Substitutions in a minibinder against a Streptomyces hydroxylase-domain protein

The target was the 4-hydroxyphenylacetate 3-hydroxylase C-terminal domain-containing protein of Streptomyces sp. NRRL WC-3742.

Target sequence: MFDQVLIPWENVFCYDVDKANDFFYGSGFFYRAMFHACVRFAVKMDFLTGLLAKCLETTGTSEFRGVQSRLGEVLAYRNMFWALVDSMSHNPTTWPDGTVTPNGETAMAFRVLSSSVLPKVREIFLRDLGSALIYNNSHAKDWANPEIRPYLD

Starting binder sequence: SSEKQLKLLQFLVVQILVVLYMDSEDEEADEKYEKAIKKIFKYMDEDKLLTIEELREILEEAMDEVDFPDAEETVDMVMEKLKEIVEKNSH

Predicted structure:
């Protein structure tokens, strides 16, 4: 009937960029999202650290000192992000309105650090796995194909 | 040796999956790429070799499951280049 057809649009699909932005930051959603993202990143770092160690063992390159140092660097990043997770959960921020969120300063540290660490980890994987490819093949230059390497560079 | 070349092929596929995994921004996609990487390493831990077609299927399945754009075409192109690399290294 007409009253069923006239359901107000703003009650169903009322989206406003300014309202969405106020909701995102003013409700504590941002800090909860950063905590979840930090945990996800730390779990990913667990996998990448173990995977790097396994790849280096399998290729027979795990004994090279430069490789061991870079594995230690990846492990250090993994440990750093788990420390951020611990800080966010054990040192929550209490805001003036009484709202409690994961630590706000630590959440911002995660946001900044994750963007710089991921490229460094990617470079380590490409360098050390790429070195293994070169070591095992005298024609390794033929494998650095631009169509394949864009994901690796 | 062909065994050495298949081992190399497996590492090339893992390298591709690792890049996709690192670039992933979706937790479900992370799980799919991890699953694919773990499957390849399970064979390597047992000193077993995957065939080229089996590696292709692992890569394509992972990319399909995350709705990677043009996944089949991309996998075909990648596997063709990997076959060229393997053929070159048999001489």
């Amino acid at each position: 009937m007409f009253d069923q057809v006239l359901i107000p649009w703003e009650n169903v699909f009322c989206y406003d960029v300014d309202k969405a932005n106020d909701f995102f930051y003013g409700s504590g959603f941002f800090y909860r999202a950063m905590f979840h993202a930090c945990v996800r990143f730390a779990v990913k770092m667990d996998f990448l650290t173990g995977l790097l160690a396994k790849c280096l063992e399998t290729t027979g390159t795990s004994e090279f000192r430069g490789v061991q140092s870079r594995l230690g660097e990846v492990l250090a990043y993994r440990n750093m992000f788990w420390a951020l997770v611990d800080s966010m959960s054990h040192n929550p921020t209490t805001w003036p309105d009484g709202t409690v969120t994961p630590n706000g300063e630590t959440a911002m540290a995660f946001r900044v650090l994750s963007s710089s660490v991921l490229p460094k980890v990617r470079e380590i994987f490409l360098r050390d796995l790429g070195s293994a490819l070169i070591y095992n093949n005298s024609h390794a230059k033929d494998w650095a194909n631009p169509e394949i390497r864009p994901y690796l560079d | 040796s062909s065994e050495k070349q298949l081992k190399l092929l497996q590492f090339l596929v893992v390298q591709i999956l690792v890049v996709l995994y690192m670039d992933s921004e979706d937790e479900e996609a992370d799980e799919k790429y991890e699953k694919a990487i773990k499957k390849i390493f399970k064979y390597m831990d047992e000193d077993k070799l995957l065939t080229i077609e089996e590696l292709r299927e692992i890569l394509e399945e992972a990319m399909d499951e995350v709705d990677f754009p043009d996944a089949e075409e991309t996998v075909d192109m990648v596997m063709e280049k990997l076959k060229e690399i393997v053929e070159k290294n048999s001489h």

All structures and binding outcomes described here were computed, and none was measured.

Trial 1. The binder received K38->E + M77->I + K88->V. Only K38 had a steady contact, with target F47. The set seemed to leave predicted affinity intact and was not retained. E38 still lay against F47, suggesting that this contact did not depend on charge.

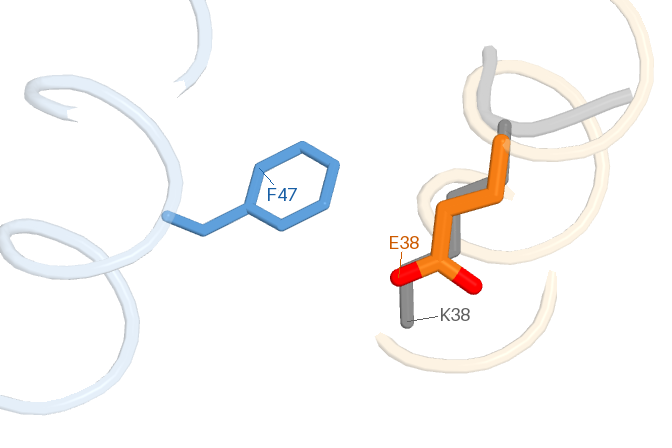
K38->E beside target F47, with the old side chain in gray, the new in orange and target residues in blue. Only one of the repeated predictions is pictured each time, with dashes for its possible hydrogen bonds; the description keeps to bonds found in a majority of the models.

Trial 2. F41->M + H91->N replaced a helix 2 ring resting on target L51, K54 and C55, and a terminal residue with no steady contact. The computed verdict was improvement, and the variant became the parent sequence. M41 kept the same partners and N91 found none, while binder Q15 lost target L129. Flexible methionine may have fitted the patch better, although neither substitution was tested alone.

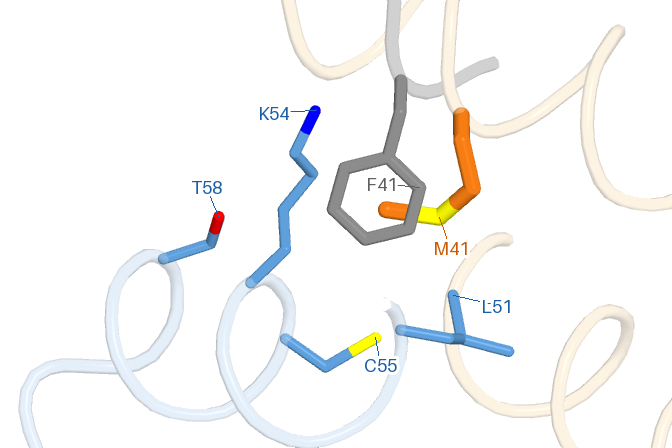
F41->M with target L51, K54, C55 and T58.

Trial 3. I16->K altered a helix 1 residue that had initially touched target I148 but no longer had a steady partner. The variant outperformed the parent sequence in prediction and replaced it. K16 made no steady contact either, so the contacts did not explain the gain.

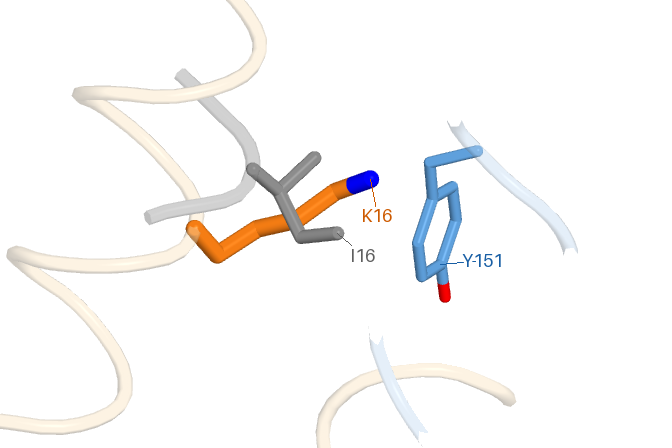
I16->K with target Y151.

Trial 4. V19->G + D26->N + K38->A changed residues that respectively met target L126, grazed R40 and leaned on F47. Afterwards, the binder was predicted to bind about as before, and the set was dropped. G19 only brushed target R122 and L152, while N26 and A38 had no stable partners. The original side chains probably contributed little.

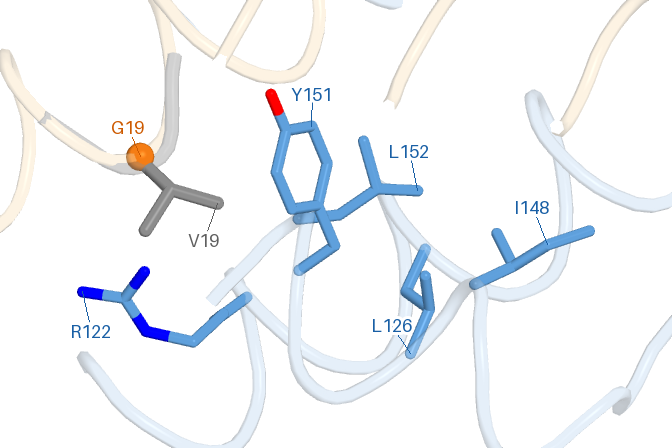
V19->G with target R122, L126 and L152.

Trial 5. In K16->I + M22->P + N89->M, K16 had no steady partner, M22 sat among target L48, L118, V121, R122 and F125, and N89 touched target W143. The set seemed to diminish predicted affinity greatly and was rejected. P22 made only a backbone hydrogen bond to target K44, and I16 and M89 had no steady contacts. The binder shifted, its Y21 backbone bond moving from target K44 to R122 and its E27 forming a salt bridge with target R40. Proline plausibly both vacated a hydrophobic pocket and distorted helix 1, though its effect was not isolated.

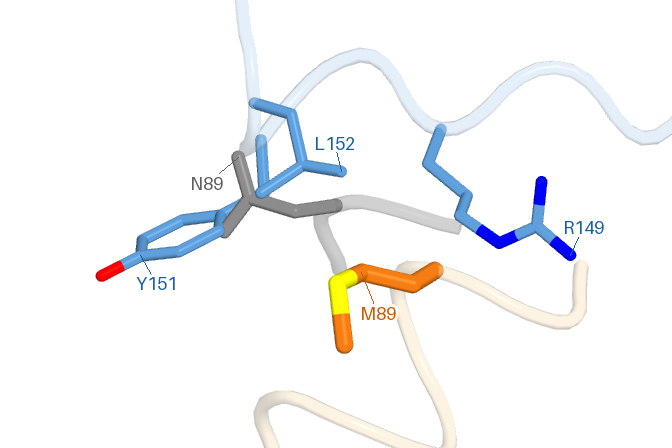
N89->M with target R149, Y151 and L152, the old binder superimposed on the new pose.

Trial 6. V18->Y + E34->W + V78->N involved V18, which met target F125, E34, which met target F47, and V78, which had no steady partner. The computed verdict was severe impairment, and the parent sequence stood. The binder could not be placed reliably, leaving its contacts unknown. One or both new rings may have crowded the interface, or N78 may have disturbed the fold.

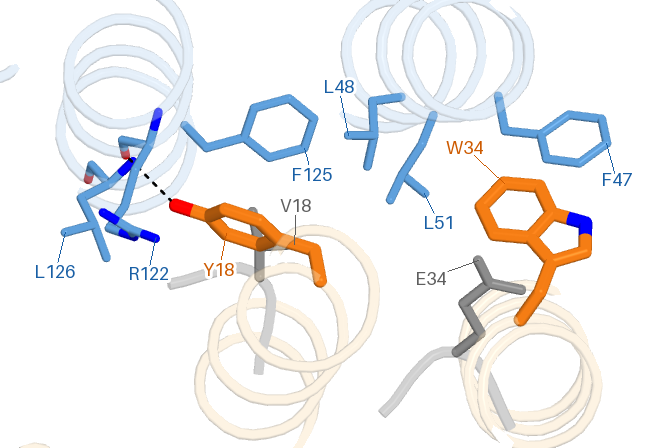
V18->Y + E34->W with target F47, L48, L51 and F125.

Trial 7. D45->E lengthened an acid that formed a salt bridge with target K54. In prediction it matched the parent sequence, which was kept. E45 preserved the bridge and also packed against K54, so either acid apparently had enough reach.

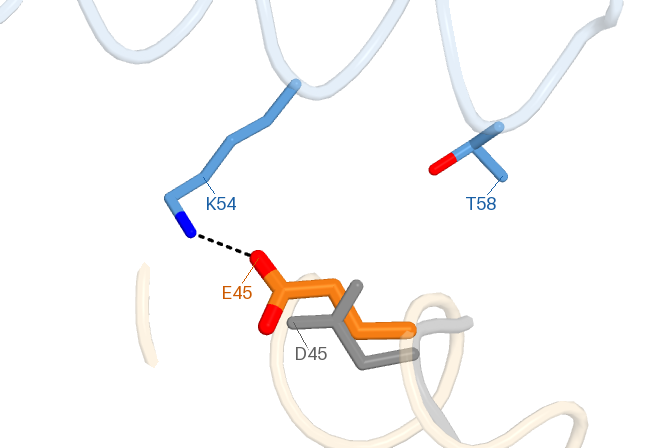
D45->E with target K54 and T58.

Trial 8. M22->Y + I37->W + K81->H changed the methionine lodged near target L48 and F125, an isoleucine against target F47 and L51, and a lysine without steady contacts. The resulting binder was expected to bind far more loosely and was discarded. No dependable bound structure emerged. The aromatic side chains were possibly too bulky for these hydrophobic sites, but their separate effects were unknown.

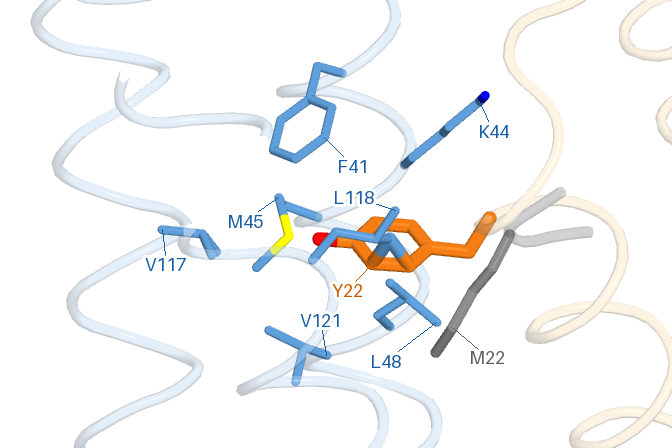
M22->Y with target K44, L48, L118 and V121.

Trial 9. D23->E + S90->H replaced the salt-bridge partner of target R122 and a helix 4 serine with no steady contact. The pair seemed to diminish predicted affinity and was not adopted. E23 kept the bridge, H90 found no partner, and binder Q15 regained target L129. These contacts offered no clear reason for the loss.

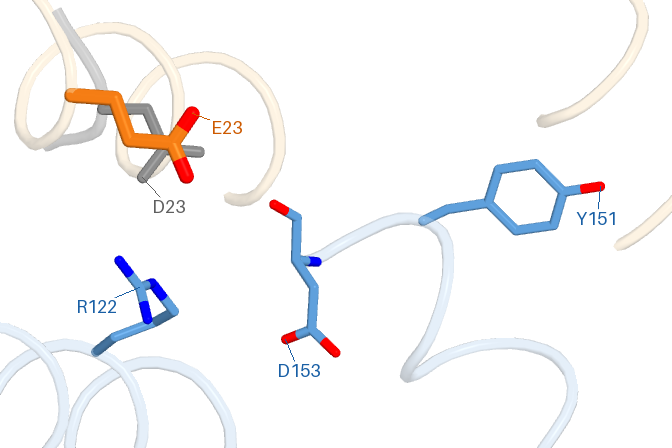
D23->E with target R122, Y151 and D153.

Trial 10. D26->Y + V78->Y altered a loop residue that grazed target R40 and a helix 4 residue without a steady partner. The computed verdict was essentially no change, and the parent sequence remained. Y26 still only skimmed R40 and Y78 stayed unengaged, while binder Q15 again reached target L129. The rings were presumably tolerated because they lay outside the closely packed interface.

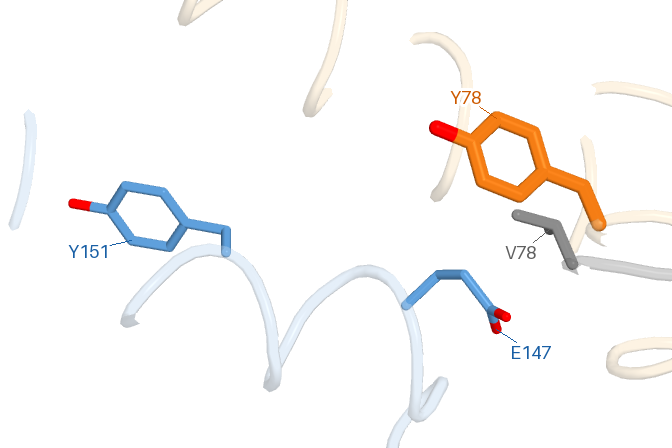
V78->Y with target E147 and Y151.

Trial 11. Q15->I + V18->A + N89->I replaced residues touching target L126, F125 and W143, respectively. The set outperformed the parent sequence in prediction and was carried forward. I15 met target L129, A18 retained F125 and I89 met N137, while binder L12 regained target L133. A nonpolar residue at 15 and a smaller one at 18 may have seated helix 1 better on this leucine-rich surface, though no single substitution could be credited.

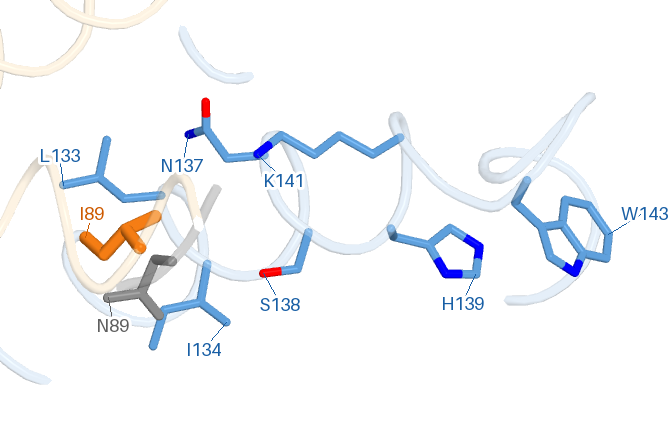
N89->I with target L133, N137 and W143.

Trial 12. K4->R + I15->L + D23->E conservatively changed the partners of target N137, L129 and R122, respectively. Afterwards, modelled binding was much as before, and the set was not kept. R4 hydrogen-bonded to N137, L15 added target L152, and E23 maintained its salt bridge. Similar chemistry probably preserved each role. The loss in trial 9 may therefore have come from H90, unless a cost of E23 was offset here.

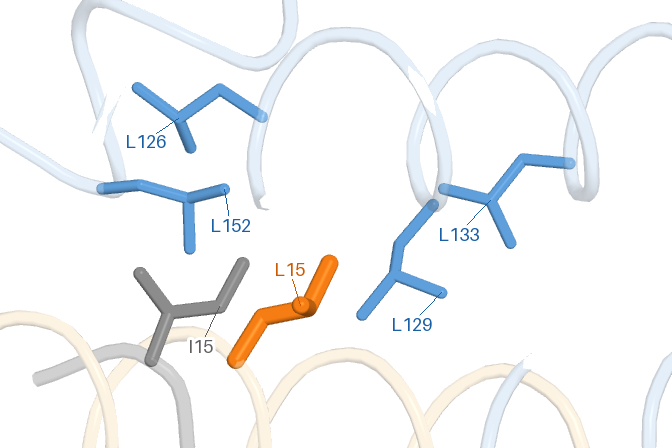
I15->L with target L126, L129, L133 and L152.

Trial 13. A18->K + E34->Q changed the residues lying against target F125 and F47, respectively. The pair seemed to diminish predicted affinity sharply and was rejected. The complex could not be modelled with confidence. As in trial 6, a large side chain at 18 may have clashed, here also burying a charge, although both trials changed position 34 too.

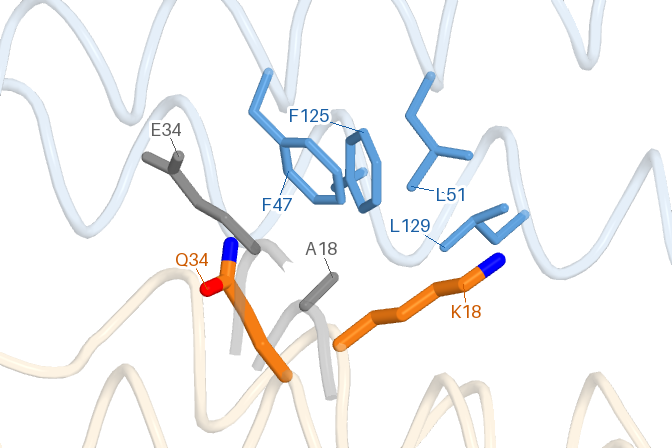
A18->K + E34->Q with target F47, L51, F125 and L129.

Trial 14. Before E34->I + I89->K + S90->A, E34 touched target F47, I89 touched target N137, and S90 had no steady partner. The computed verdict was little change, so the parent sequence stayed. I34 kept F47, while K89 met target I134 and Y135 and formed a salt bridge with E147. Binder F11 exchanged target L129 for T58, binder I15 and K16 gained target L152, and binder L12 lost target L133. Gains and losses may have cancelled, and position 34 apparently did not require an acid.

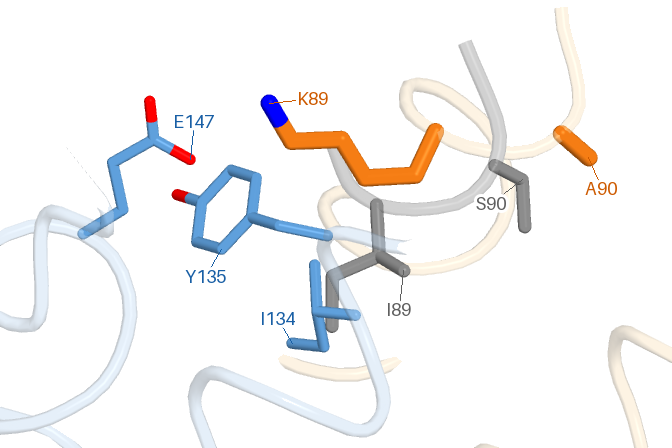
I89->K + S90->A with target I134, Y135 and E147, the old binder superimposed on the new pose.

Trial 15. K38->R exchanged the basic residue beside target F47 for another. Predicted binding matched that of the parent sequence, and lysine was retained. R38 also rested on F47, consistent with a permissive position that had already accepted glutamate and alanine.

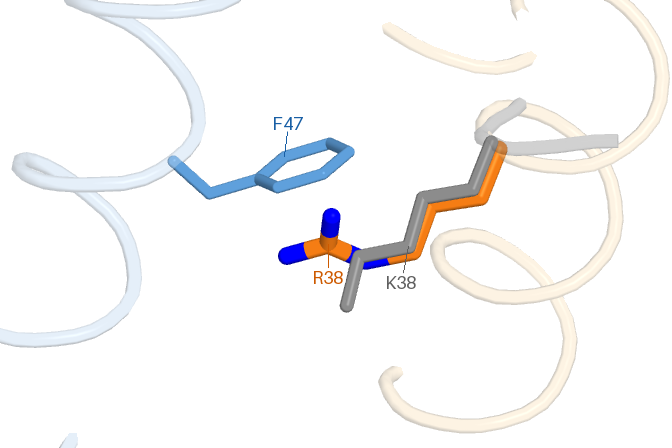
K38->R with target F47.

Trial 16. V19->M + D45->E replaced a valine in glancing contact with target R122 and L126, and the acid paired with target K54. The binder was expected to bind as before, and neither substitution was kept. M19 packed against target R122, F125, L126 and L152 and made a backbone hydrogen bond to R122. Binder K81 and I85 reached target Y151 and I148, respectively, but E45 touched K54 without a salt bridge. The added contacts may have been worth little, or been offset by the lost bridge.

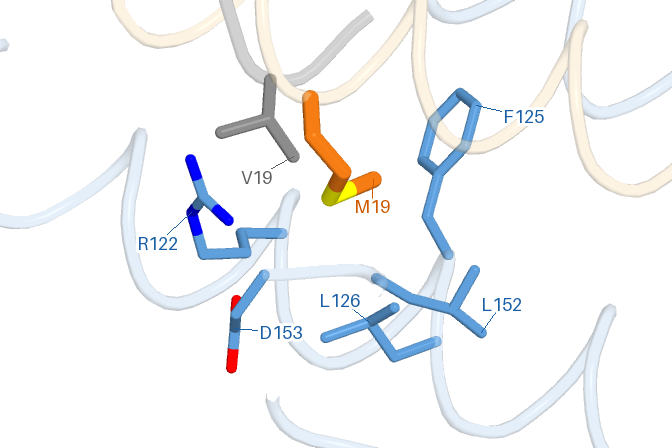
V19->M with target R122, F125, L126 and L152.

The best design came from trial 11 and carried Q15->I + I16->K + V18->A + F41->M + N89->I + H91->N. Its predicted binding was far better than that of the starting binder, and its interface was modelled with confidence.

Final binder sequence: SSEKQLKLLQFLVVIKLAVLYMDSEDEEADEKYEKAIKKIMKYMDEDKLLTIEELREILEEAMDEVDFPDAEETVDMVMEKLKEIVEKISN

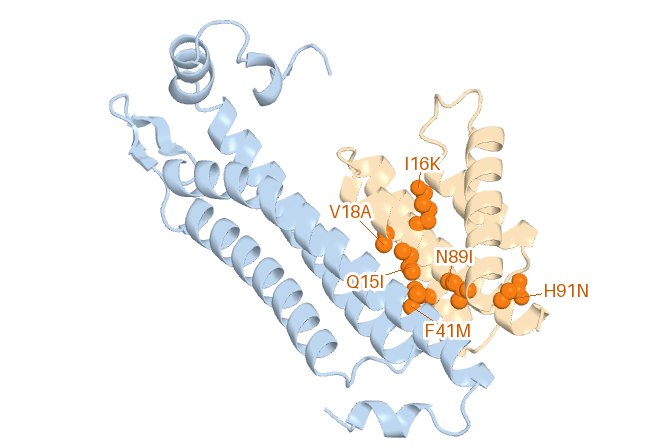
The final complex, with the target in pale blue, the binder in pale orange and side chains differing from the start as orange spheres.

Overall, the predictions favored a largely hydrophobic face on binder helices 1 and 2. Binder L8, F11, L12 and I15 covered the patch around target L129 and L133, a small residue at 18 fitted against target F125, and binder M22 lay among target L48, L118 and F125. Binder Y21, I37 and a flexible M41 covered the target helix from F47 to C55. Binder acids at 23, 30 and 45 paired with target R122, K44 and K54, respectively. Lysine was preferred to isoleucine at 16 for unexplained reasons, whereas binder positions 19, 26 and 38 tolerated change without benefit. On the evidence of combined substitutions only, the predictions favored avoiding large or charged residues at 18, proline or tyrosine at 22, tryptophan at 34 or 37, and possibly histidine at 90.